Designing a minibinder for a Lutibacter caspase family protein

This site on a caspase family protein from Lutibacter sp. mixes hydrophobic strands and helices with charged loops. A binder must cover the greasy surfaces without stranding polar groups away from water. All structures and binding effects here come from computation rather than measurement.

Target: MEKLNNAYALLIGVKDDKLDTLIDAKGIYDMLVDENLSAYHPDNIIFLSGEETTRKHILEAFDKLQQMTNEESSVFLYYTGHGGYGLGEYFIQPYGIVASPVEAVKNSWVSASELKEKLMYFPEIG

Starting 75-residue binder: MELRDRIFRIGGFRIFQFSVTVPLDDDDLFVDYTAFLVLKRPDDPPLFDLLYAFARRRFRRQVEELEEEEEEEEE

Each round edits the current lead, initially the starting binder, and edits carry forward only when they improve on it.

How would F54Y change the binder's engagement with the target?

Result: Predicted engagement is about unchanged. Either ring on the binder's helix rests against target Gly27, Ile28 and Met31, and the added hydroxyl finds no hydrogen-bond partner there.

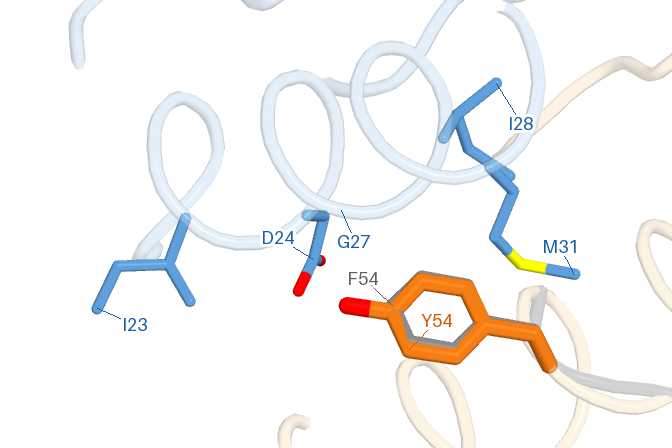
F54Y, with the old side chain gray, the new one orange and target residues, including Gly27, Ile28 and Met31, blue. In every panel, a dashed line is a polar contact in that particular model; a bond that most other predictions lack is treated as absent in the text.

How does K40H change affinity for the target?

Result: Predicted affinity stays much the same. Histidine, on the binder's third strand, keeps the backbone pairing with target Val75. It trades a hydrogen bond to target Ser73 for contact with Phe122 and Ile125, perhaps an even exchange.

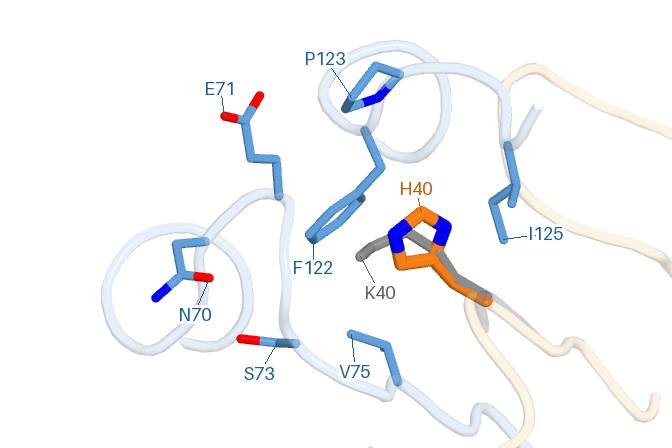
K40H beside target Ser73, Val75, Phe122 and Ile125.

Is the variant with F13E and R41Y worse at binding than the current lead?

Result: Yes, it is predicted to be worse. On the second strand, glutamate gives up phenylalanine's contacts with target Val75, Leu77, Leu119 and Phe122 and sits near the like-charged Glu124. That looks costly, but the binder's loop also loses its hydrogen bonds at position 41, so blame cannot be separated.

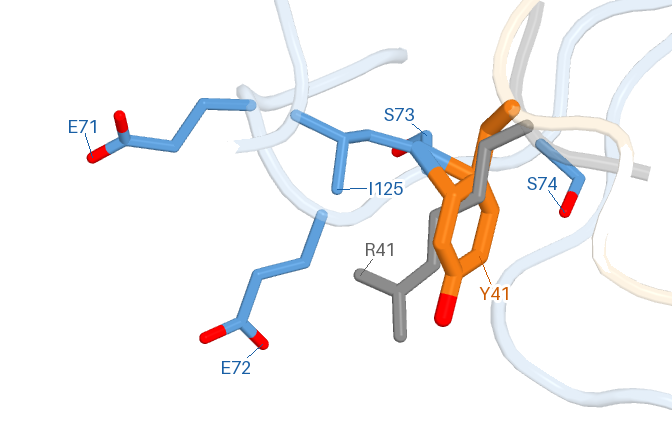
R41Y beside target Glu72, Ser73, Ser74 and Ile125.

Are Q17L and L51I together predicted to improve on the current lead?

Result: No, the designs are roughly equal. Strand position 17 hardly reaches the target. On the binder's helix, Ile51 keeps target Met31 and Phe76 but loses Ile28 and Leu32, so partial hydrophobic coverage may suffice.

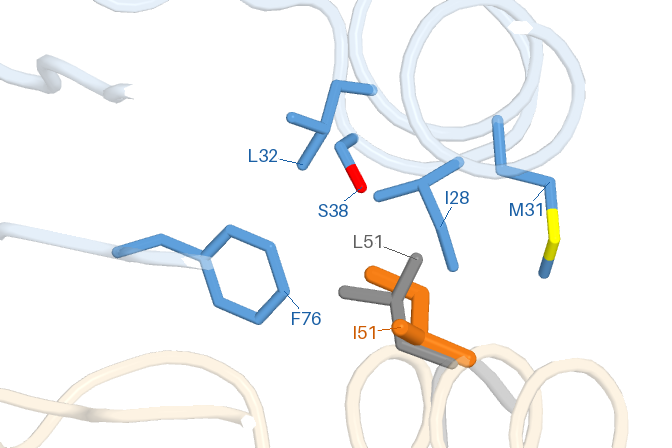
L51I among target Ile28, Met31, Leu32 and Phe76.

How is binding affected by I15N?

Result: Negatively, in the model. The binder's second-strand Ile15 only grazes target Leu119, and asparagine makes no lasting contact. However, binder Ile10 loses target Lys116, Leu119 and Met120, suggesting that Ile15 helps position its neighbours.

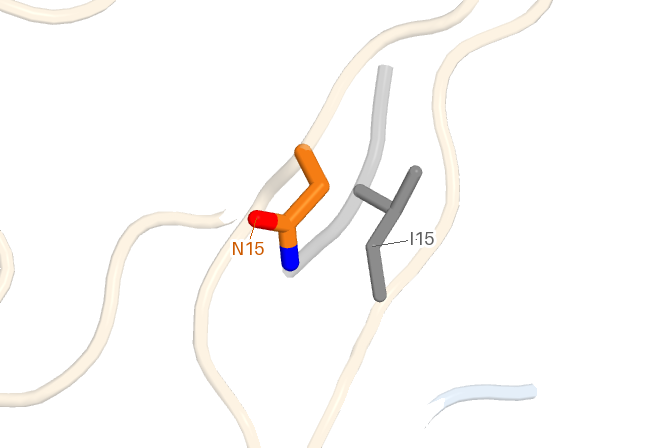
I15N, with the old binder overlaid on the new pose and no target residue close enough to draw.

Better, worse or tie: which describes F36I with K40R?

Result: A predicted tie. The binder's third strand keeps its pairing with target Tyr79 and Val75. Binder Ile36 loses the ring's contact with target Tyr90, while arginine adds hydrogen bonds to the backbone of target Asn70 and Pro123.

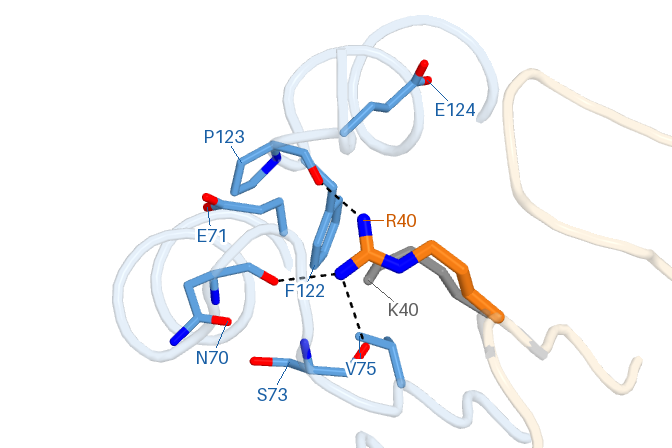
K40R beside target Asn70, Ser73, Val75 and Pro123.

How would I15Y change engagement with the target?

Result: It weakens predicted engagement. Tyrosine finds no stable target contact, and binder Ile10 again loses target Met120. With both a small polar residue and a large aromatic one faring worse, isoleucine's shape may matter to the binder's own packing.

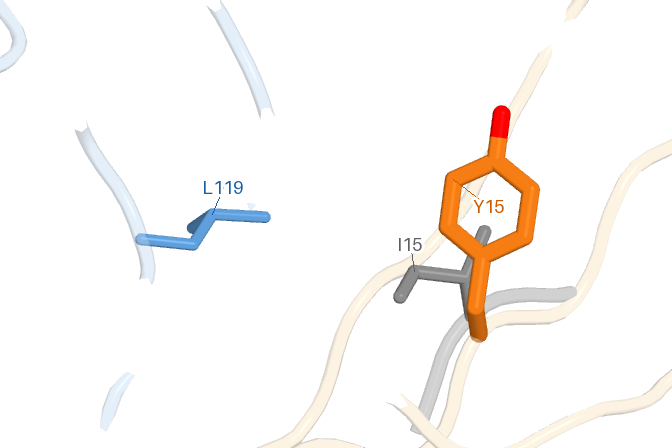
I15Y near target Leu119.

How do A35I and V38P change affinity?

Result: They sharply lower predicted affinity. On the third strand, position 35 moves from target Thr80 to Phe76 and Tyr78, position 38 loses its backbone bond to target Leu77, and the pose shifts. Proline lacks the amide hydrogen used in strand pairing, making it the likelier cause, though neither edit is isolated.

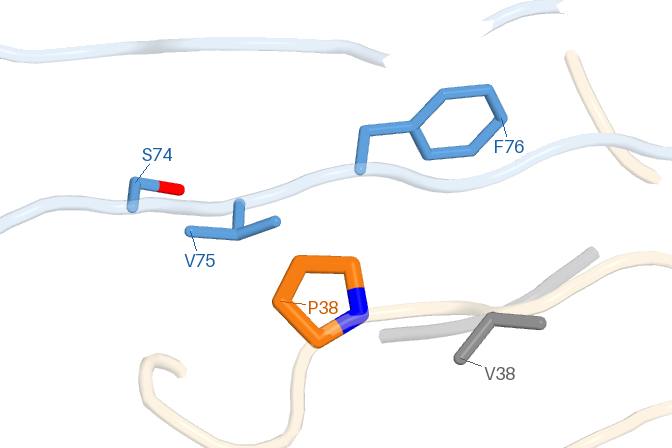
V38P near target Ser74, Val75 and Phe76, with the old binder overlaid on the new pose.

Does the L37V variant bind worse than the current lead?

Result: No, their predicted binding is comparable. Valine on the third strand still reaches target Phe76 and Tyr78, so a shorter hydrophobic side chain seems adequate.

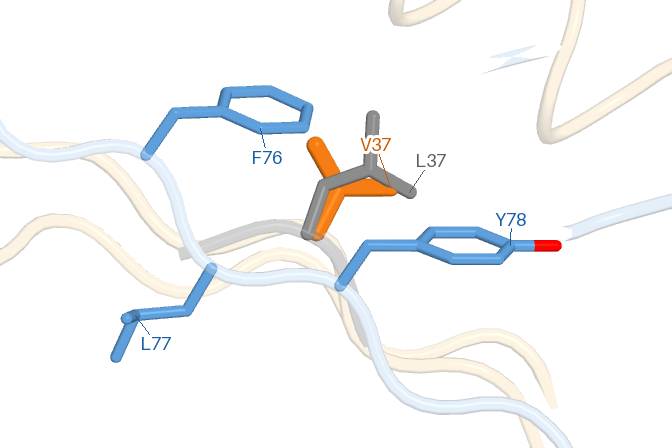
L37V against target Phe76, Leu77 and Tyr78.

Is T34F predicted to be an improvement?

Result: No, it is roughly equal. This strand position stays paired with target Gly81, and the ring adds contact with target Gly83 and Tyr90. Binder Asp32 loses side-chain hydrogen bonds to those same residues, possibly cancelling the gain.

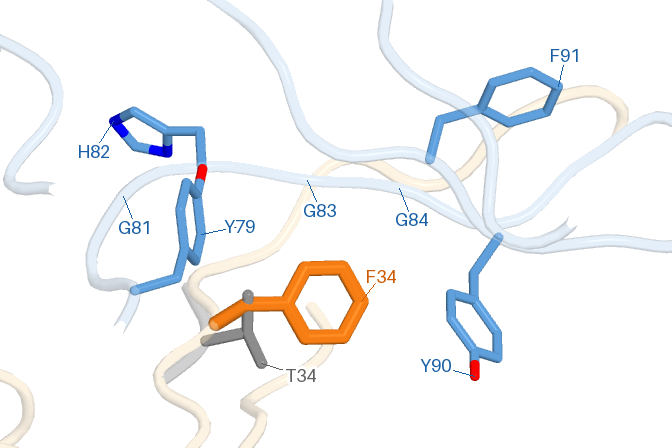
T34F among target Tyr79, Gly81, Gly83 and Tyr90.

How is binding affected by P42E?

Result: Positively, by prediction, and this variant becomes the current lead. Proline in this loop only brushes target Ser74, and glutamate holds no contact, so direct interactions do not explain the gain. The loop may settle differently: binder Leu39 and Pro45 now meet target Phe76, although other contacts lapse.

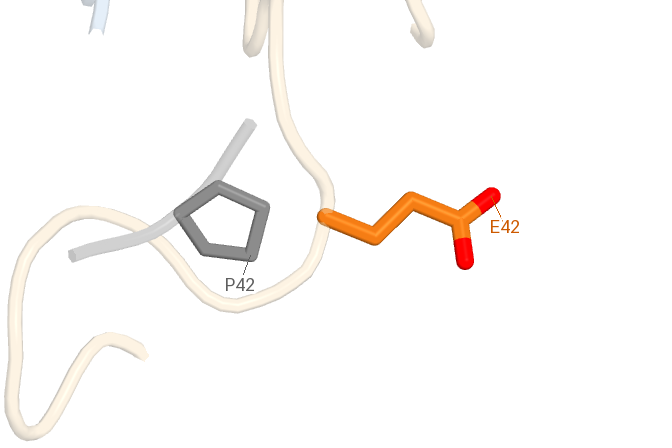
P42E, with the old binder overlaid on the new pose and no target residue within drawing range.

Better, worse or tie: where does A35V with D43P fall?

Result: Better in the prediction, so both edits join P42E in the current lead. Binder Val35 keeps target Thr80 and adds Tyr78, while binder Pro43 just skims target Tyr40. Valine suits strands and proline may stiffen the loop, but neither can be credited alone.

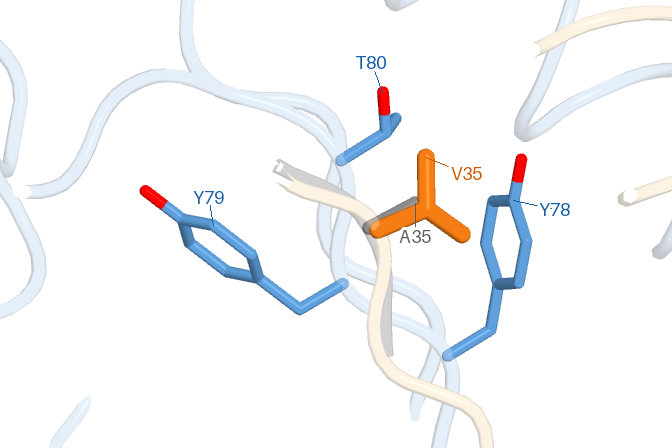
A35V beside target Tyr78, Tyr79 and Thr80.

How would V38P with K40R change engagement?

Result: Predicted engagement weakens greatly. Binder Pro38 retains a backbone bond to target Leu77 but loses Leu119, while arginine bonds to target Pro123 instead of Glu71. These modest changes hardly explain the drop. Since K40R is tolerated earlier, strand strain from proline seems plausible.

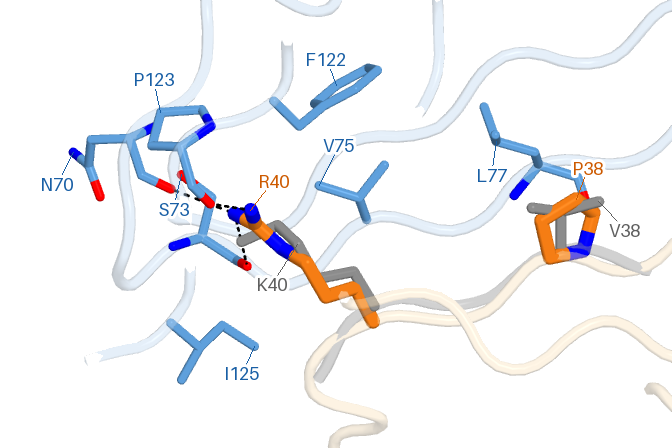
K40R and V38P near target Ser73, Val75, Leu77 and Pro123.

How do K40V and Q62Y change affinity?

Result: They lower the computed affinity. Valine cannot make lysine's hydrogen bonds to the backbone of target Asn70, Glu71 and Ser73. On the binder's helix, Tyr62 still touches target Leu19 but loses glutamine's bonds to target Lys18 and Asp20. Either loss could matter.

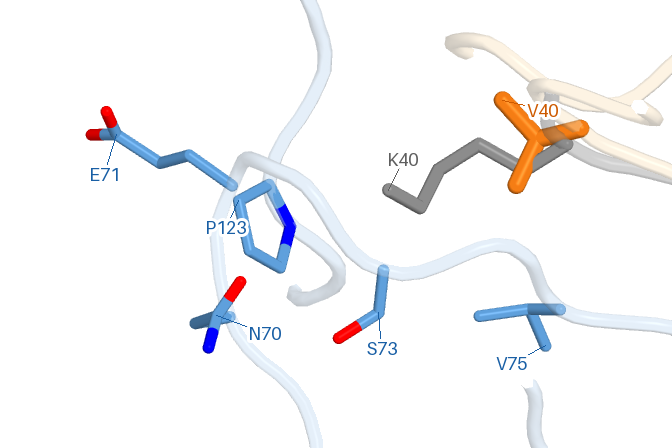
K40V beside target Asn70, Glu71, Ser73 and Val75.

Is the variant with D32N and V38E worse at binding than the current lead?

Result: Yes, it is predicted to be far worse. Binder position 32 loses its hydrogen bonds to target His82, Gly83 and Tyr90, and position 38 leaves target Leu77 and Leu119. A charge facing that hydrophobic patch may unseat the strand, though D32N could also contribute.

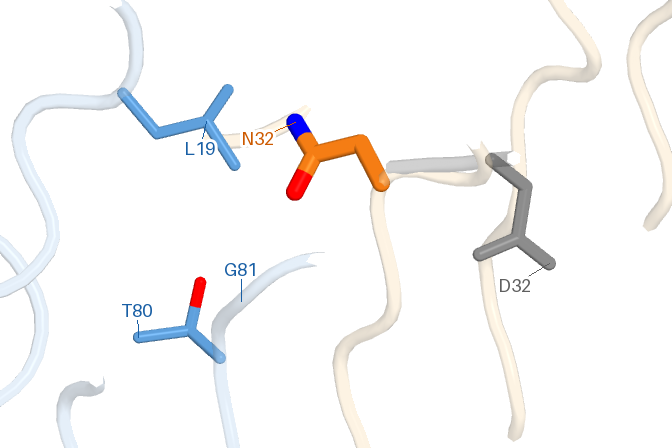
D32N near target Leu19, Thr80 and Gly81, with the old binder overlaid on the new pose.

Are R41Q and P43V predicted to improve on the current lead?

Result: No, the two designs are about level. Glutamine stays against target Ser73 and Ser74 without arginine's hydrogen bonds, and valine, like proline, scarcely reaches target Tyr40. This binder loop appears tolerant.

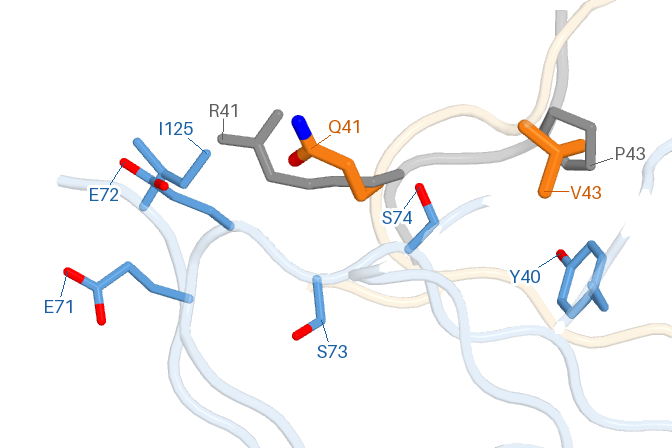
R41Q and P43V near target Tyr40, Ser73 and Ser74.

How is binding affected by L29V with K40E?

Result: Hardly at all, in the model. Loop position 29 remains peripheral. Binder Glu40 loses lysine's side-chain hydrogen bonds but keeps the backbone pairing with target Val75, which may be what counts here.

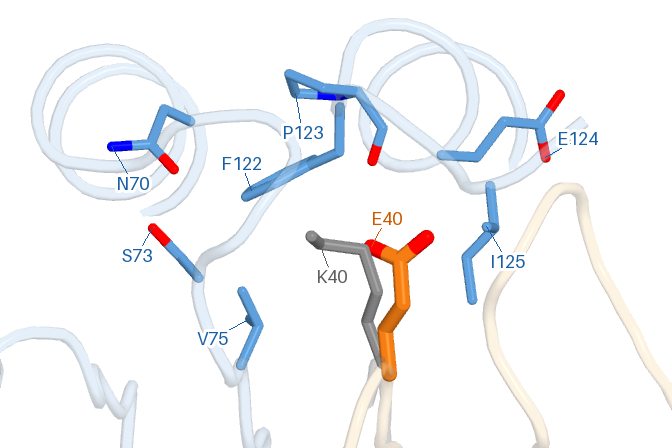
K40E beside target Asn70, Ser73 and Val75.

Better, worse or tie: how does V35K with K40R compare?

Result: Worse, by prediction. Binder Lys35 gains a salt bridge to target Asp24 and a hydrogen bond to Thr80 but loses target Tyr78. Arginine again swaps target Glu71 for Pro123. Partly burying lysine's charge may cost more than its bonds repay, although the edits are not separated.

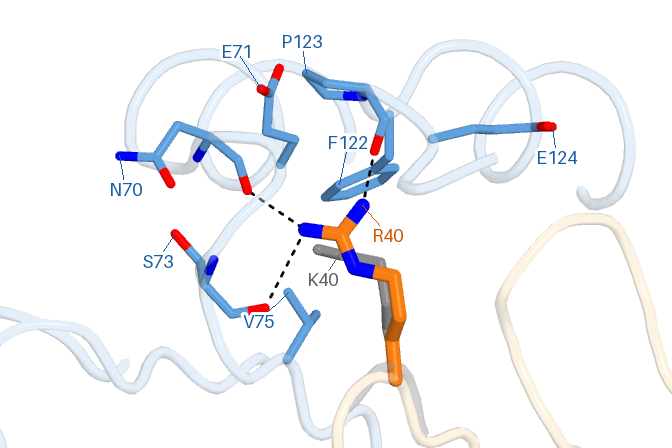
K40R near target Asn70, Glu71, Ser73 and Pro123.

The best design overall carries A35V, P42E and D43P: MELRDRIFRIGGFRIFQFSVTVPLDDDDLFVDYTVFLVLKREPDPPLFDLLYAFARRRFRRQVEELEEEEEEEEE

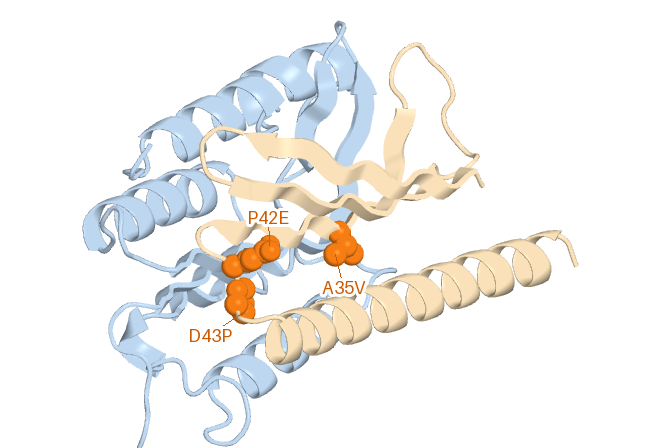
The final complex, with the target pale blue, the binder pale orange and side chains that differ from the start as orange spheres.

The predictions favor a binder strand, positions 30 to 40, whose backbone pairs with the target from Tyr85 to Val75. They favor hydrophobic side chains at binder positions 35 to 38, with valine at 35 and 38, and retain Asp32 for hydrogen bonds to target Gly83 and Tyr90. Binder Ile10 and Phe13 cover the patch around target Leu119, apparently supported by binder Ile15. On the binder's helix, an aliphatic residue at 51 and an aromatic one at 54 cover target Met31, while binder Arg58 and Gln62 supply polar contacts.

Binder position 40 accepts varied polar side chains, and the adjoining loop does better with glutamate than proline at 42. The predictions disfavor asparagine or tyrosine at 15 and, on the evidence of paired edits, proline at 38, charges at 13, 35 or 38, and removing the side-chain hydrogen bonds at 40 and 62 together.